# Editing an antibody Fv against a GST N-terminal domain-containing protein

## The starting design

The starting design was an antibody Fv modelled against a GST N-terminal domain-containing protein. All structures were predicted, and each outcome came from comparing computed interfaces, with nothing measured.

Target sequence: MKCITIPGKKKTHHVKIYTLSTCGWCKKTKSLLKTLDVEYEYVDVDTLTGEDYRQATKEVKKYNPHRTFPTIVIDNGKHVILGFKDEEIKEKLG

Starting heavy and light chains: VH: QVQLVQSGAEVKKPGASVKVSCKASGYTLTEYATHWVRQAPGQGLEWMGWINLRIDKTNYAQKVQGRVTMTADTSTSTAYMDLRSLRSDDTAVYYCARDLVDDDEDVWGQGTTVTVSS VL: DIVMTQTPLSLSVTPGQPASISCKSSQSLDGSNTLGLLYWYLQKPGQPPQLLIYEISNRFSGVPDRFSGSGSGTDFTLKISRVEAEDVGIYYCMQIGETAYTFGQGTKVEIK

Co-folded model of the target and the binder:
Amino acid sequence: MKCITIPGKKKTHHVKIYTLSTCGWCKKTKSLLKTLDVEYEYVDVDTLTGEDYRQATKEVKKYNPHRTFPTIVIDNGKHVILGFKDEEIKEKLG
Amino acid sequence: QVQLVQSGAEVKKPGASVKVSCKASGYTLTEYATHWVRQAPGQGLEWMGWINLRIDKTNYAQKVQGRVTMTADTSTSTAYMDLRSLRSDDTAVYYCARDLVDDDEDVWGQGTTVTVSS
Amino acid sequence: DIVMTQTPLSLSVTPGQPASISCKSSQSLDGSNTLGLLYWYLQKPGQPPQLLIYEISNRFSGVPDRFSGSGSGTDFTLKISRVEAEDVGIYYCMQIGETAYTFGQGTKVEIK
Repeated sequence: MKCITIPGKKKTHHVKIYTLSTCGWCKKTKSLLKTLDVEYEYVDVDTLTGEDYRQATKEVKKYNPHRTFPTIVIDNGKHVILGFKDEEIKEKLG
Repeated sequence: QVQLVQSGAEVKKPGASVKVSCKASGYTLTEYATHWVRQAPGQGLEWMGWINLRIDKTNYAQKVQGRVTMTADTSTSTAYMDLRSLRSDDTAVYYCARDLVDDDEDVWGQGTTVTVSS
Repeated sequence: DIVMTQTPLSLSVTPGQPASISCKSSQSLDGSNTLGLLYWYLQKPGQPPQLLIYEISNRFSGVPDRFSGSGSGTDFTLKISRVEAEDVGIYYCMQIGETAYTFGQGTKVEIK
């Protein structure tokens, strides 16, 4: 499963987000991370098919039993943010 | 073999508490959410909440919010559901389940009957 | 919380005949931040529930192909193309929305 990397100057955390291409909250999350100059990778789960889709949804489920997006995974799961939570994102990554 | 085994039946009086255990074997408890679902006699299924140790979070159904605590002990691979201030309408079979919506494996405990009567 | 309403609540079927169960949600399940939030369970007499259909239309492993799920928005359907004796029990739809999981009331399926 291939992720898209968005470069940023802040690389102190590994940030991976699971998103949907049509989700407004996901777009707000990407915009905030860009404003904070945070490097992150993402995958738009709605664009995946077959085994890639199944693997991505399994990964989301591990972190978020409601399977809502975005699901923000920091440092391989040491911290996880469920949904667009502006203050929590700024506190952890800002 | 993936399995959930629950504690035995309980009879309680109104106002008491009950703590139901759910022992997991064949998998690591911290890798999956554990859900609790109850079923009153002759009634449908009611979701009570989940605990997810991977993210150190719980989420409780609004109807039981404030009366329920879900915990786990990773050293014994056991999840717990503690329901306080019991009422007669809490009489039900209580199930634990791994992930509820797992498309690889469908894992439920056998159920624990809790009877609340005066 | 999203309310799930099943119809009918009880169904008596001649063996080999089809059955259809409707599940309607109080809000659309086609959320902009969610995917495939509708599930079907069967509870056979004396047993815990078992998963039949995940994410609206996918059969769980080992579920016979006479079971099919469909729907979108607020309207979802479980169909059994030919009911067999082993299919008796109570069928539940369930949604996994943002704040809570909710089940329908259940549909009891019996053999005539």

With each chain numbered sequentially, heavy Trp50 and light Tyr101 lay against the target loop residues Pro65 and His66. Heavy Ile55 touched target Tyr63 and Val80, while heavy Asp99 and Asp104, in CDR-H3, paired with Lys61 and Lys58 on a target helix. Light Tyr39 and Glu55 held target Arg67, and light Leu35 rested among target Leu20, Tyr53 and Phe69.

Each round edited the best design so far, called the parent.

## Round 1: light Y39R

Light Y39R gave a large predicted loss. The CDR-L1 tyrosine had hydrogen-bonded to target Arg67. Placing another positive charge there may have caused repulsion, but the variant could not be positioned reliably, so its contacts remained unknown.

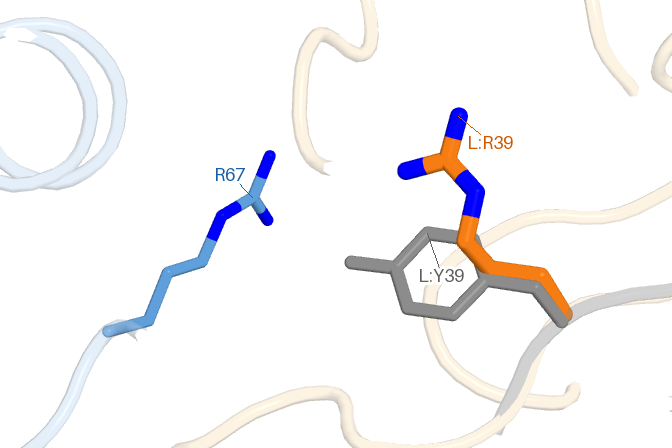
Light Y39R laid onto the parent's pose near target Arg67, with the old side chain gray, the new one orange and the target blue. Only one of the repeated predictions is pictured each time, with dashes for its possible hydrogen bonds; the text follows the consensus of the predictions, so the two can differ.

## Round 2: heavy D102T

Heavy D102T was neutral in silico and was not kept. Aspartate and threonine alike only grazed target Lys61, suggesting that this CDR-H3 charge contributed little in the starting design.

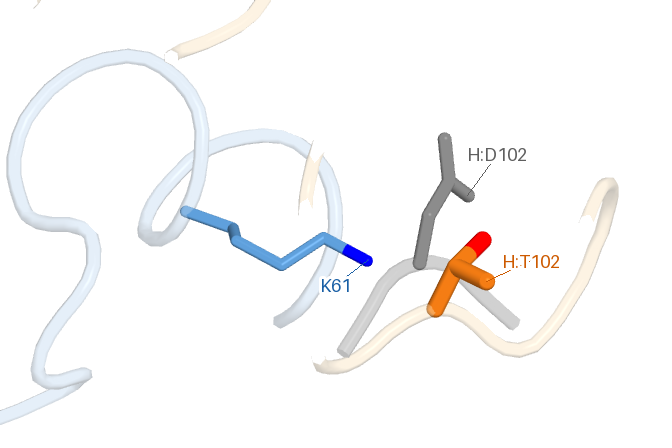
Heavy D102T beside target Lys61.

## Round 3: light S32E and Y101F

Together, light S32E and Y101F were favored by the calculation and carried forward. In CDR-L3, phenylalanine preserved the ring packing against target Pro65 and His66 but lacked the hydroxyl that had bonded to the Pro65 backbone. In CDR-L1, glutamate brushed target Leu20, Thr22 and Cys23, as serine had, and just reached Gly24. Light Ile96 shifted from target Arg67 to His66. The hydroxyl appeared dispensable, though neither edit could be credited alone.

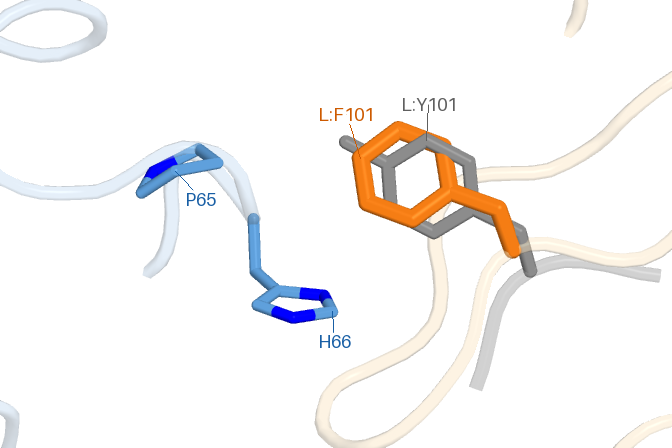
Light Y101F with target Pro65 and His66.

## Round 4: heavy D103E

Heavy D103E brought a predicted gain and joined the parent. Both acids formed a salt bridge with target Lys61, so the extra methylene may have helped by letting CDR-H3 settle differently. The heavy Val101 backbone gained a hydrogen bond to target Arg67, and light Glu32 closed against target Cys23, although light Glu55 lost its bridge to Arg67.

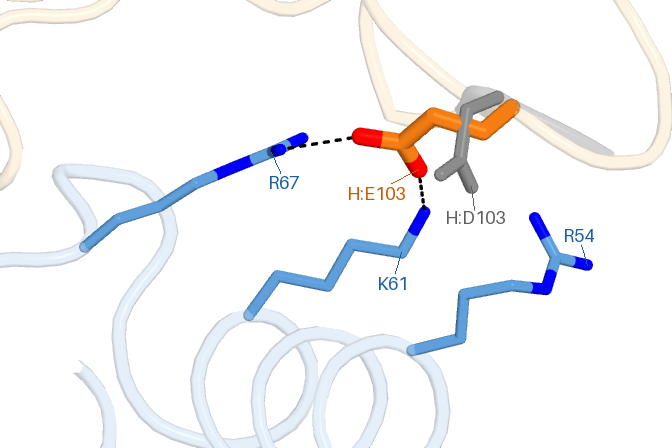
Heavy D103E among target Arg54, Lys61 and Arg67.

## Round 5: light E32D and T99A

The pairing of light E32D with T99A was strongly disfavored by the calculation. Aspartate retained glutamate's contact with target Cys23 and its hydrogen bond to the Gly24 backbone, while light residue 99 stayed at the fringe of target His66. These local contacts did not explain the loss. Farther away, heavy Val101 and Asp102 released target Arg67 and Lys61, though other contacts formed.

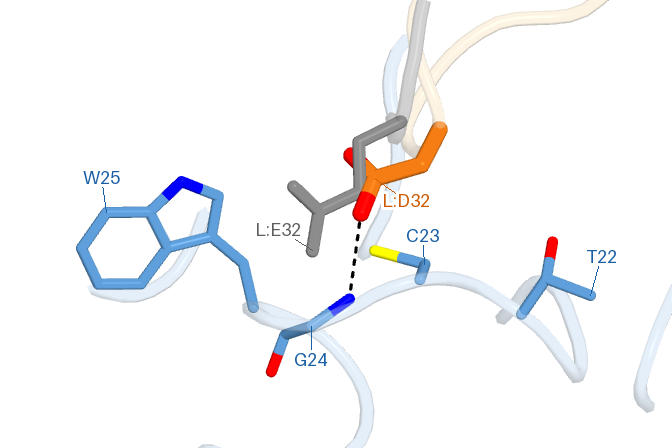
Light E32D near target Thr22, Cys23, Gly24 and Trp25.

## Round 6: heavy E103Y and light E32S

Heavy E103Y with light E32S underperformed the parent in silico. Tyrosine lay along target Arg54, Thr57 and Lys58 but gave up the salt bridge to Lys61. The short serine lost the bond to target Gly24 and only skimmed Cys23. The added packing apparently failed to repay the lost polar interactions.

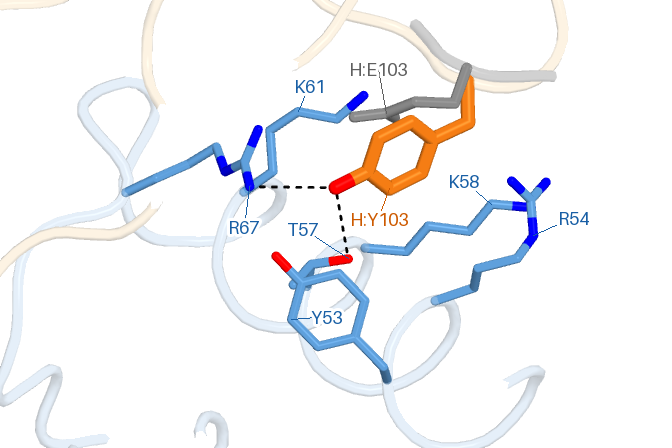
Heavy E103Y with target Arg54, Thr57, Lys58 and Lys61.

## Round 7: heavy E103Q and light E32I

Combining heavy E103Q and light E32I produced a predicted loss. Glutamine, similar in size to glutamate but uncharged, could not form the salt bridge to target Lys61. Isoleucine let go of target Cys23 and Gly24 and found no lasting partner. As in the previous round, both glutamates were replaced at once, so their contributions could not be separated.

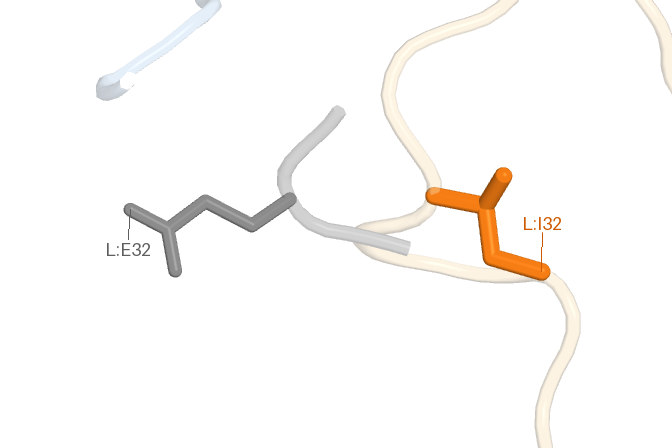
Light E32I with the old binder laid onto the new pose and no target residue close enough to draw.

## Round 8: heavy W50I

Heavy W50I underperformed by a wide margin in silico. The CDR-H2 tryptophan had covered target Pro65 and His66 and hydrogen-bonded to the histidine, whereas isoleucine reached only Pro65. Nearby, heavy Asn52 lost its bond to the target Lys62 backbone. The indole's broad face and polar NH probably suited this loop in a way a smaller aliphatic group could not.

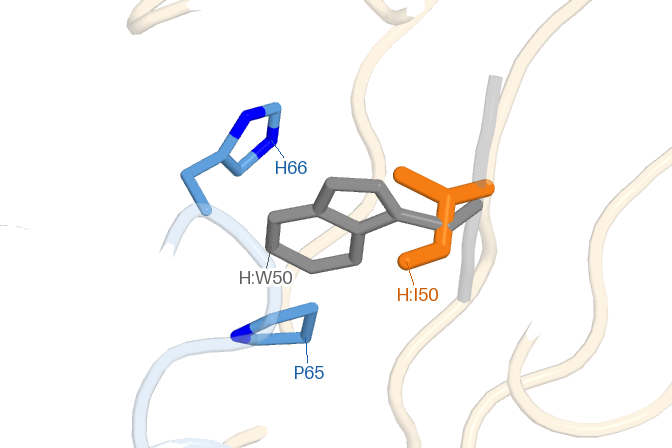
Heavy W50I beside target Pro65 and His66.

## Round 9: heavy N52L

The calculation favored heavy N52L, which became part of the parent. Asparagine's hydrogen bond to the target Lys62 backbone gave way to leucine packing against Tyr63 and Pro65, with no contact changes elsewhere. Covering those largely nonpolar rings was apparently worth more than a bond that had to compete with water.

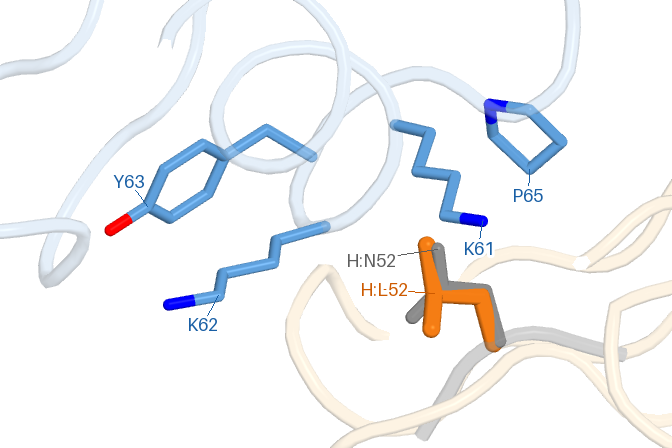
Heavy N52L with target Lys62, Tyr63 and Pro65.

## Round 10: heavy I55L and light L35W

Heavy I55L plus light L35W led to a predicted loss. The new leucine kept isoleucine's contacts with target Tyr63 and Val80. Tryptophan still met target Leu20 and Tyr53 but exchanged Phe69 for Asp46, plausibly a poorer neighbor for a hydrophobic ring. Heavy Asp99 and Asp102 also lost their bridges to target Lys61. Either edit could have been responsible.

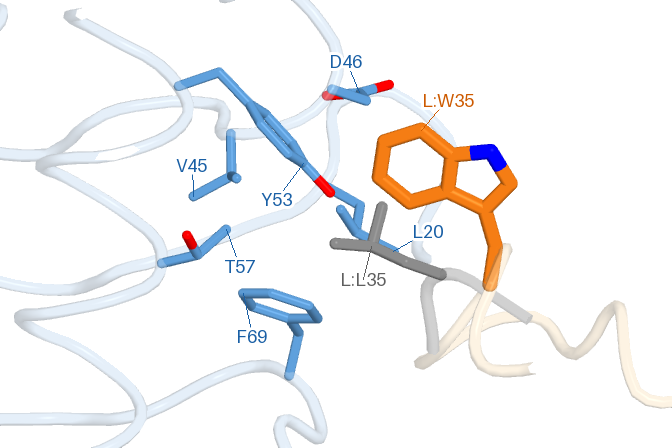
Light L35W among target Leu20, Asp46, Tyr53 and Phe69.

## Round 11: heavy I55W

Heavy I55W was disfavored by the calculation. Tryptophan stayed on target Tyr63, reached Gly77 and bonded to the Lys62 backbone, but it left Val80. Heavy Arg54 came away from target Lys62 and Tyr63, and heavy Asp99 from target Lys61. The bulky ring seemed to make its contacts at its neighbors' expense.

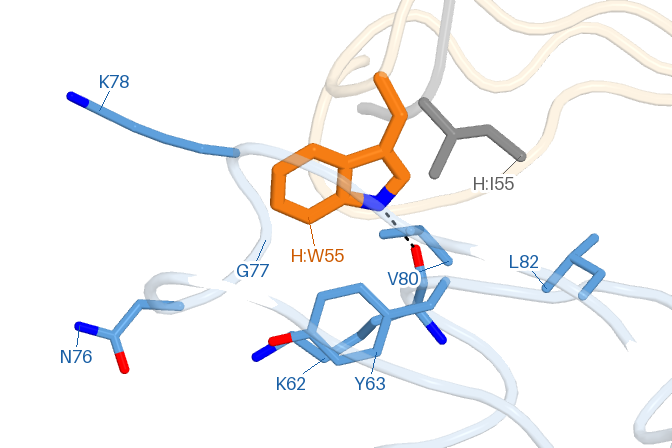
Heavy I55W near target Lys62, Tyr63, Gly77 and Val80.

## Round 12: heavy K57R

Heavy K57R left the prediction essentially level, and the parent stood. Lysine had made no persistent target contact, whereas arginine hydrogen-bonded to the backbone of target Val80. Heavy Asp102 meanwhile lost its bridge to target Lys61, perhaps offsetting the new bond.

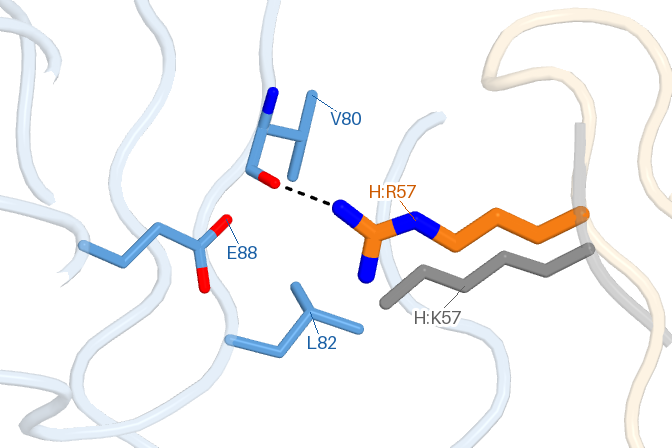
Heavy K57R with target Val80, Leu82 and Glu88.

## Round 13: heavy V101G

Heavy V101G made no clear difference in silico and was set aside. Valine had only grazed target Lys61 and Arg67, and glycine still brushed Arg67, so the side chain probably did little. The heavy Leu100 backbone gained a bond to target Arg67 while heavy Asp99 lost its bridge to target Lys61.

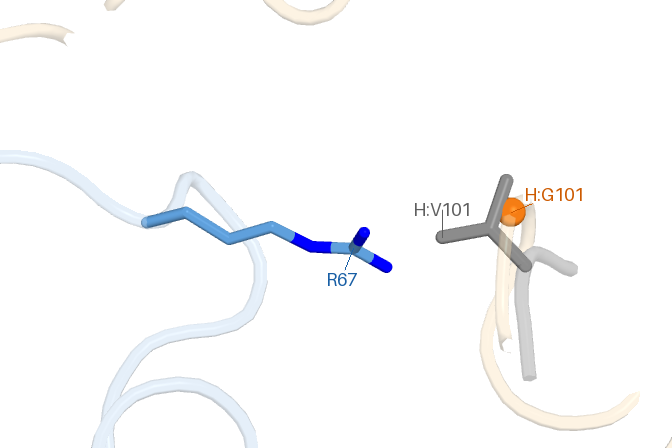
Heavy V101G beside target Arg67.

## Round 14: heavy A33K and light T34R

Heavy A33K and light T34R together caused a large predicted loss. Both original residues had been marginal to the interface. Lysine now touched target Pro65 and bonded to the Lys61 backbone, and arginine lay against target Thr68. However, target Lys61 traded heavy Asp99 and Asp102 for light Glu55, which lost its bond to target Tyr53. Extra positive charge may have upset the pairing on this already basic surface.

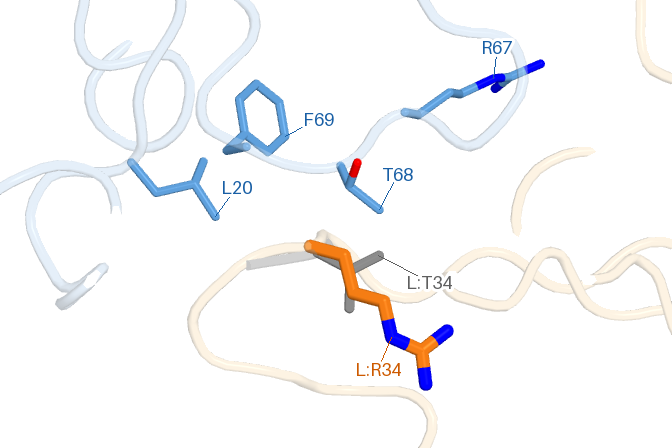
Light T34R near target Leu20, Arg67, Thr68 and Phe69.

## Round 15: heavy L52Y and light G97H

Heavy L52Y with light G97H fell far below the parent in silico. Tyrosine kept target Pro65 and bonded to the Lys62 backbone but no longer covered Tyr63. Histidine lost glycine's backbone bond to target His66 and made no stable replacement. Heavy Asn59 also released His66, and heavy Trp50 left Pro65, suggesting that added bulk disturbed the fit around this target loop.

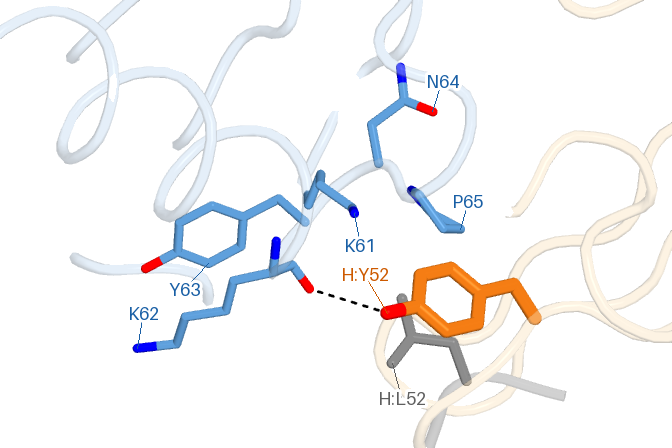
Heavy L52Y with target Lys62, Tyr63 and Pro65.

## Round 16: heavy L52M

Heavy L52M registered a predicted loss. Methionine retained leucine's contacts with target Tyr63 and Pro65 and added Lys62. Elsewhere, heavy Asp99 lost target Lys61, light Leu35 left target Leu20, and light Glu55 lost its bond to target Tyr53. The longer chain may have nudged the whole Fv.

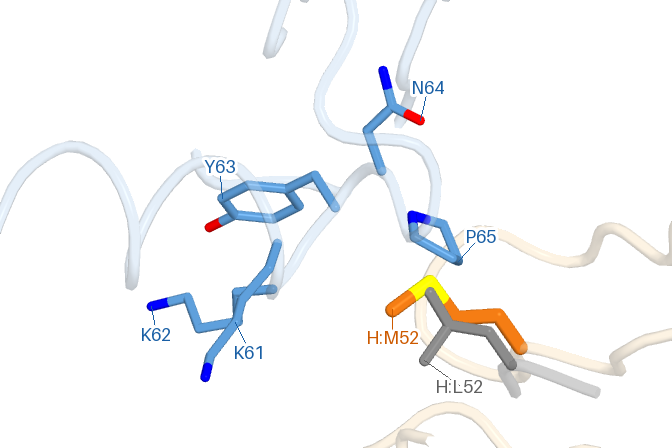
Heavy L52M beside target Lys62, Tyr63 and Pro65.

## The final design

The best design carried light S32E and Y101F with heavy D103E and N52L. It far outperformed the start in silico, and its interface was predicted with confidence.

Final heavy and light chains: VH: QVQLVQSGAEVKKPGASVKVSCKASGYTLTEYATHWVRQAPGQGLEWMGWILLRIDKTNYAQKVQGRVTMTADTSTSTAYMDLRSLRSDDTAVYYCARDLVDEDEDVWGQGTTVTVSS VL: DIVMTQTPLSLSVTPGQPASISCKSSQSLDGENTLGLLYWYLQKPGQPPQLLIYEISNRFSGVPDRFSGSGSGTDFTLKISRVEAEDVGIYYCMQIGETAFTFGQGTKVEIK

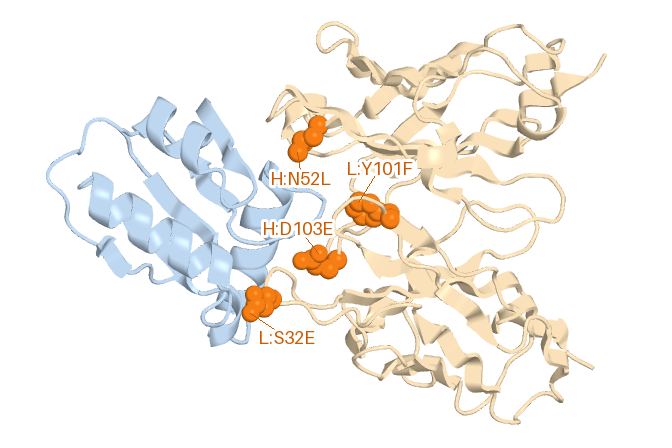
The final complex, with the target pale blue, the binder pale orange and the side chains that differ from the start as orange spheres.

## What this target wants from a binder

The predictions favored close packing around target Tyr63, Pro65 and His66. The clearest evidence, from single edits, supported tryptophan at heavy 50, leucine over asparagine or methionine at heavy 52, and isoleucine over tryptophan at heavy 55. Light Phe101 and Gly97 completed this patch, though both were examined only in paired edits.

The target's basic residues were best met by acidic or polar partners: an acidic CDR-H3 facing Lys58 and Lys61, with glutamate at heavy 103, and light Tyr39 and Glu55 at Arg67. Paired edits pointed more tentatively to glutamate at light 32 and leucine at light 35.

The calculation disfavored designs that added positive charge near target Lys61 and Arg67, shrank heavy Trp50, or put large rings where compact side chains already fitted. A new contact often brought no predicted gain when established ones were lost elsewhere.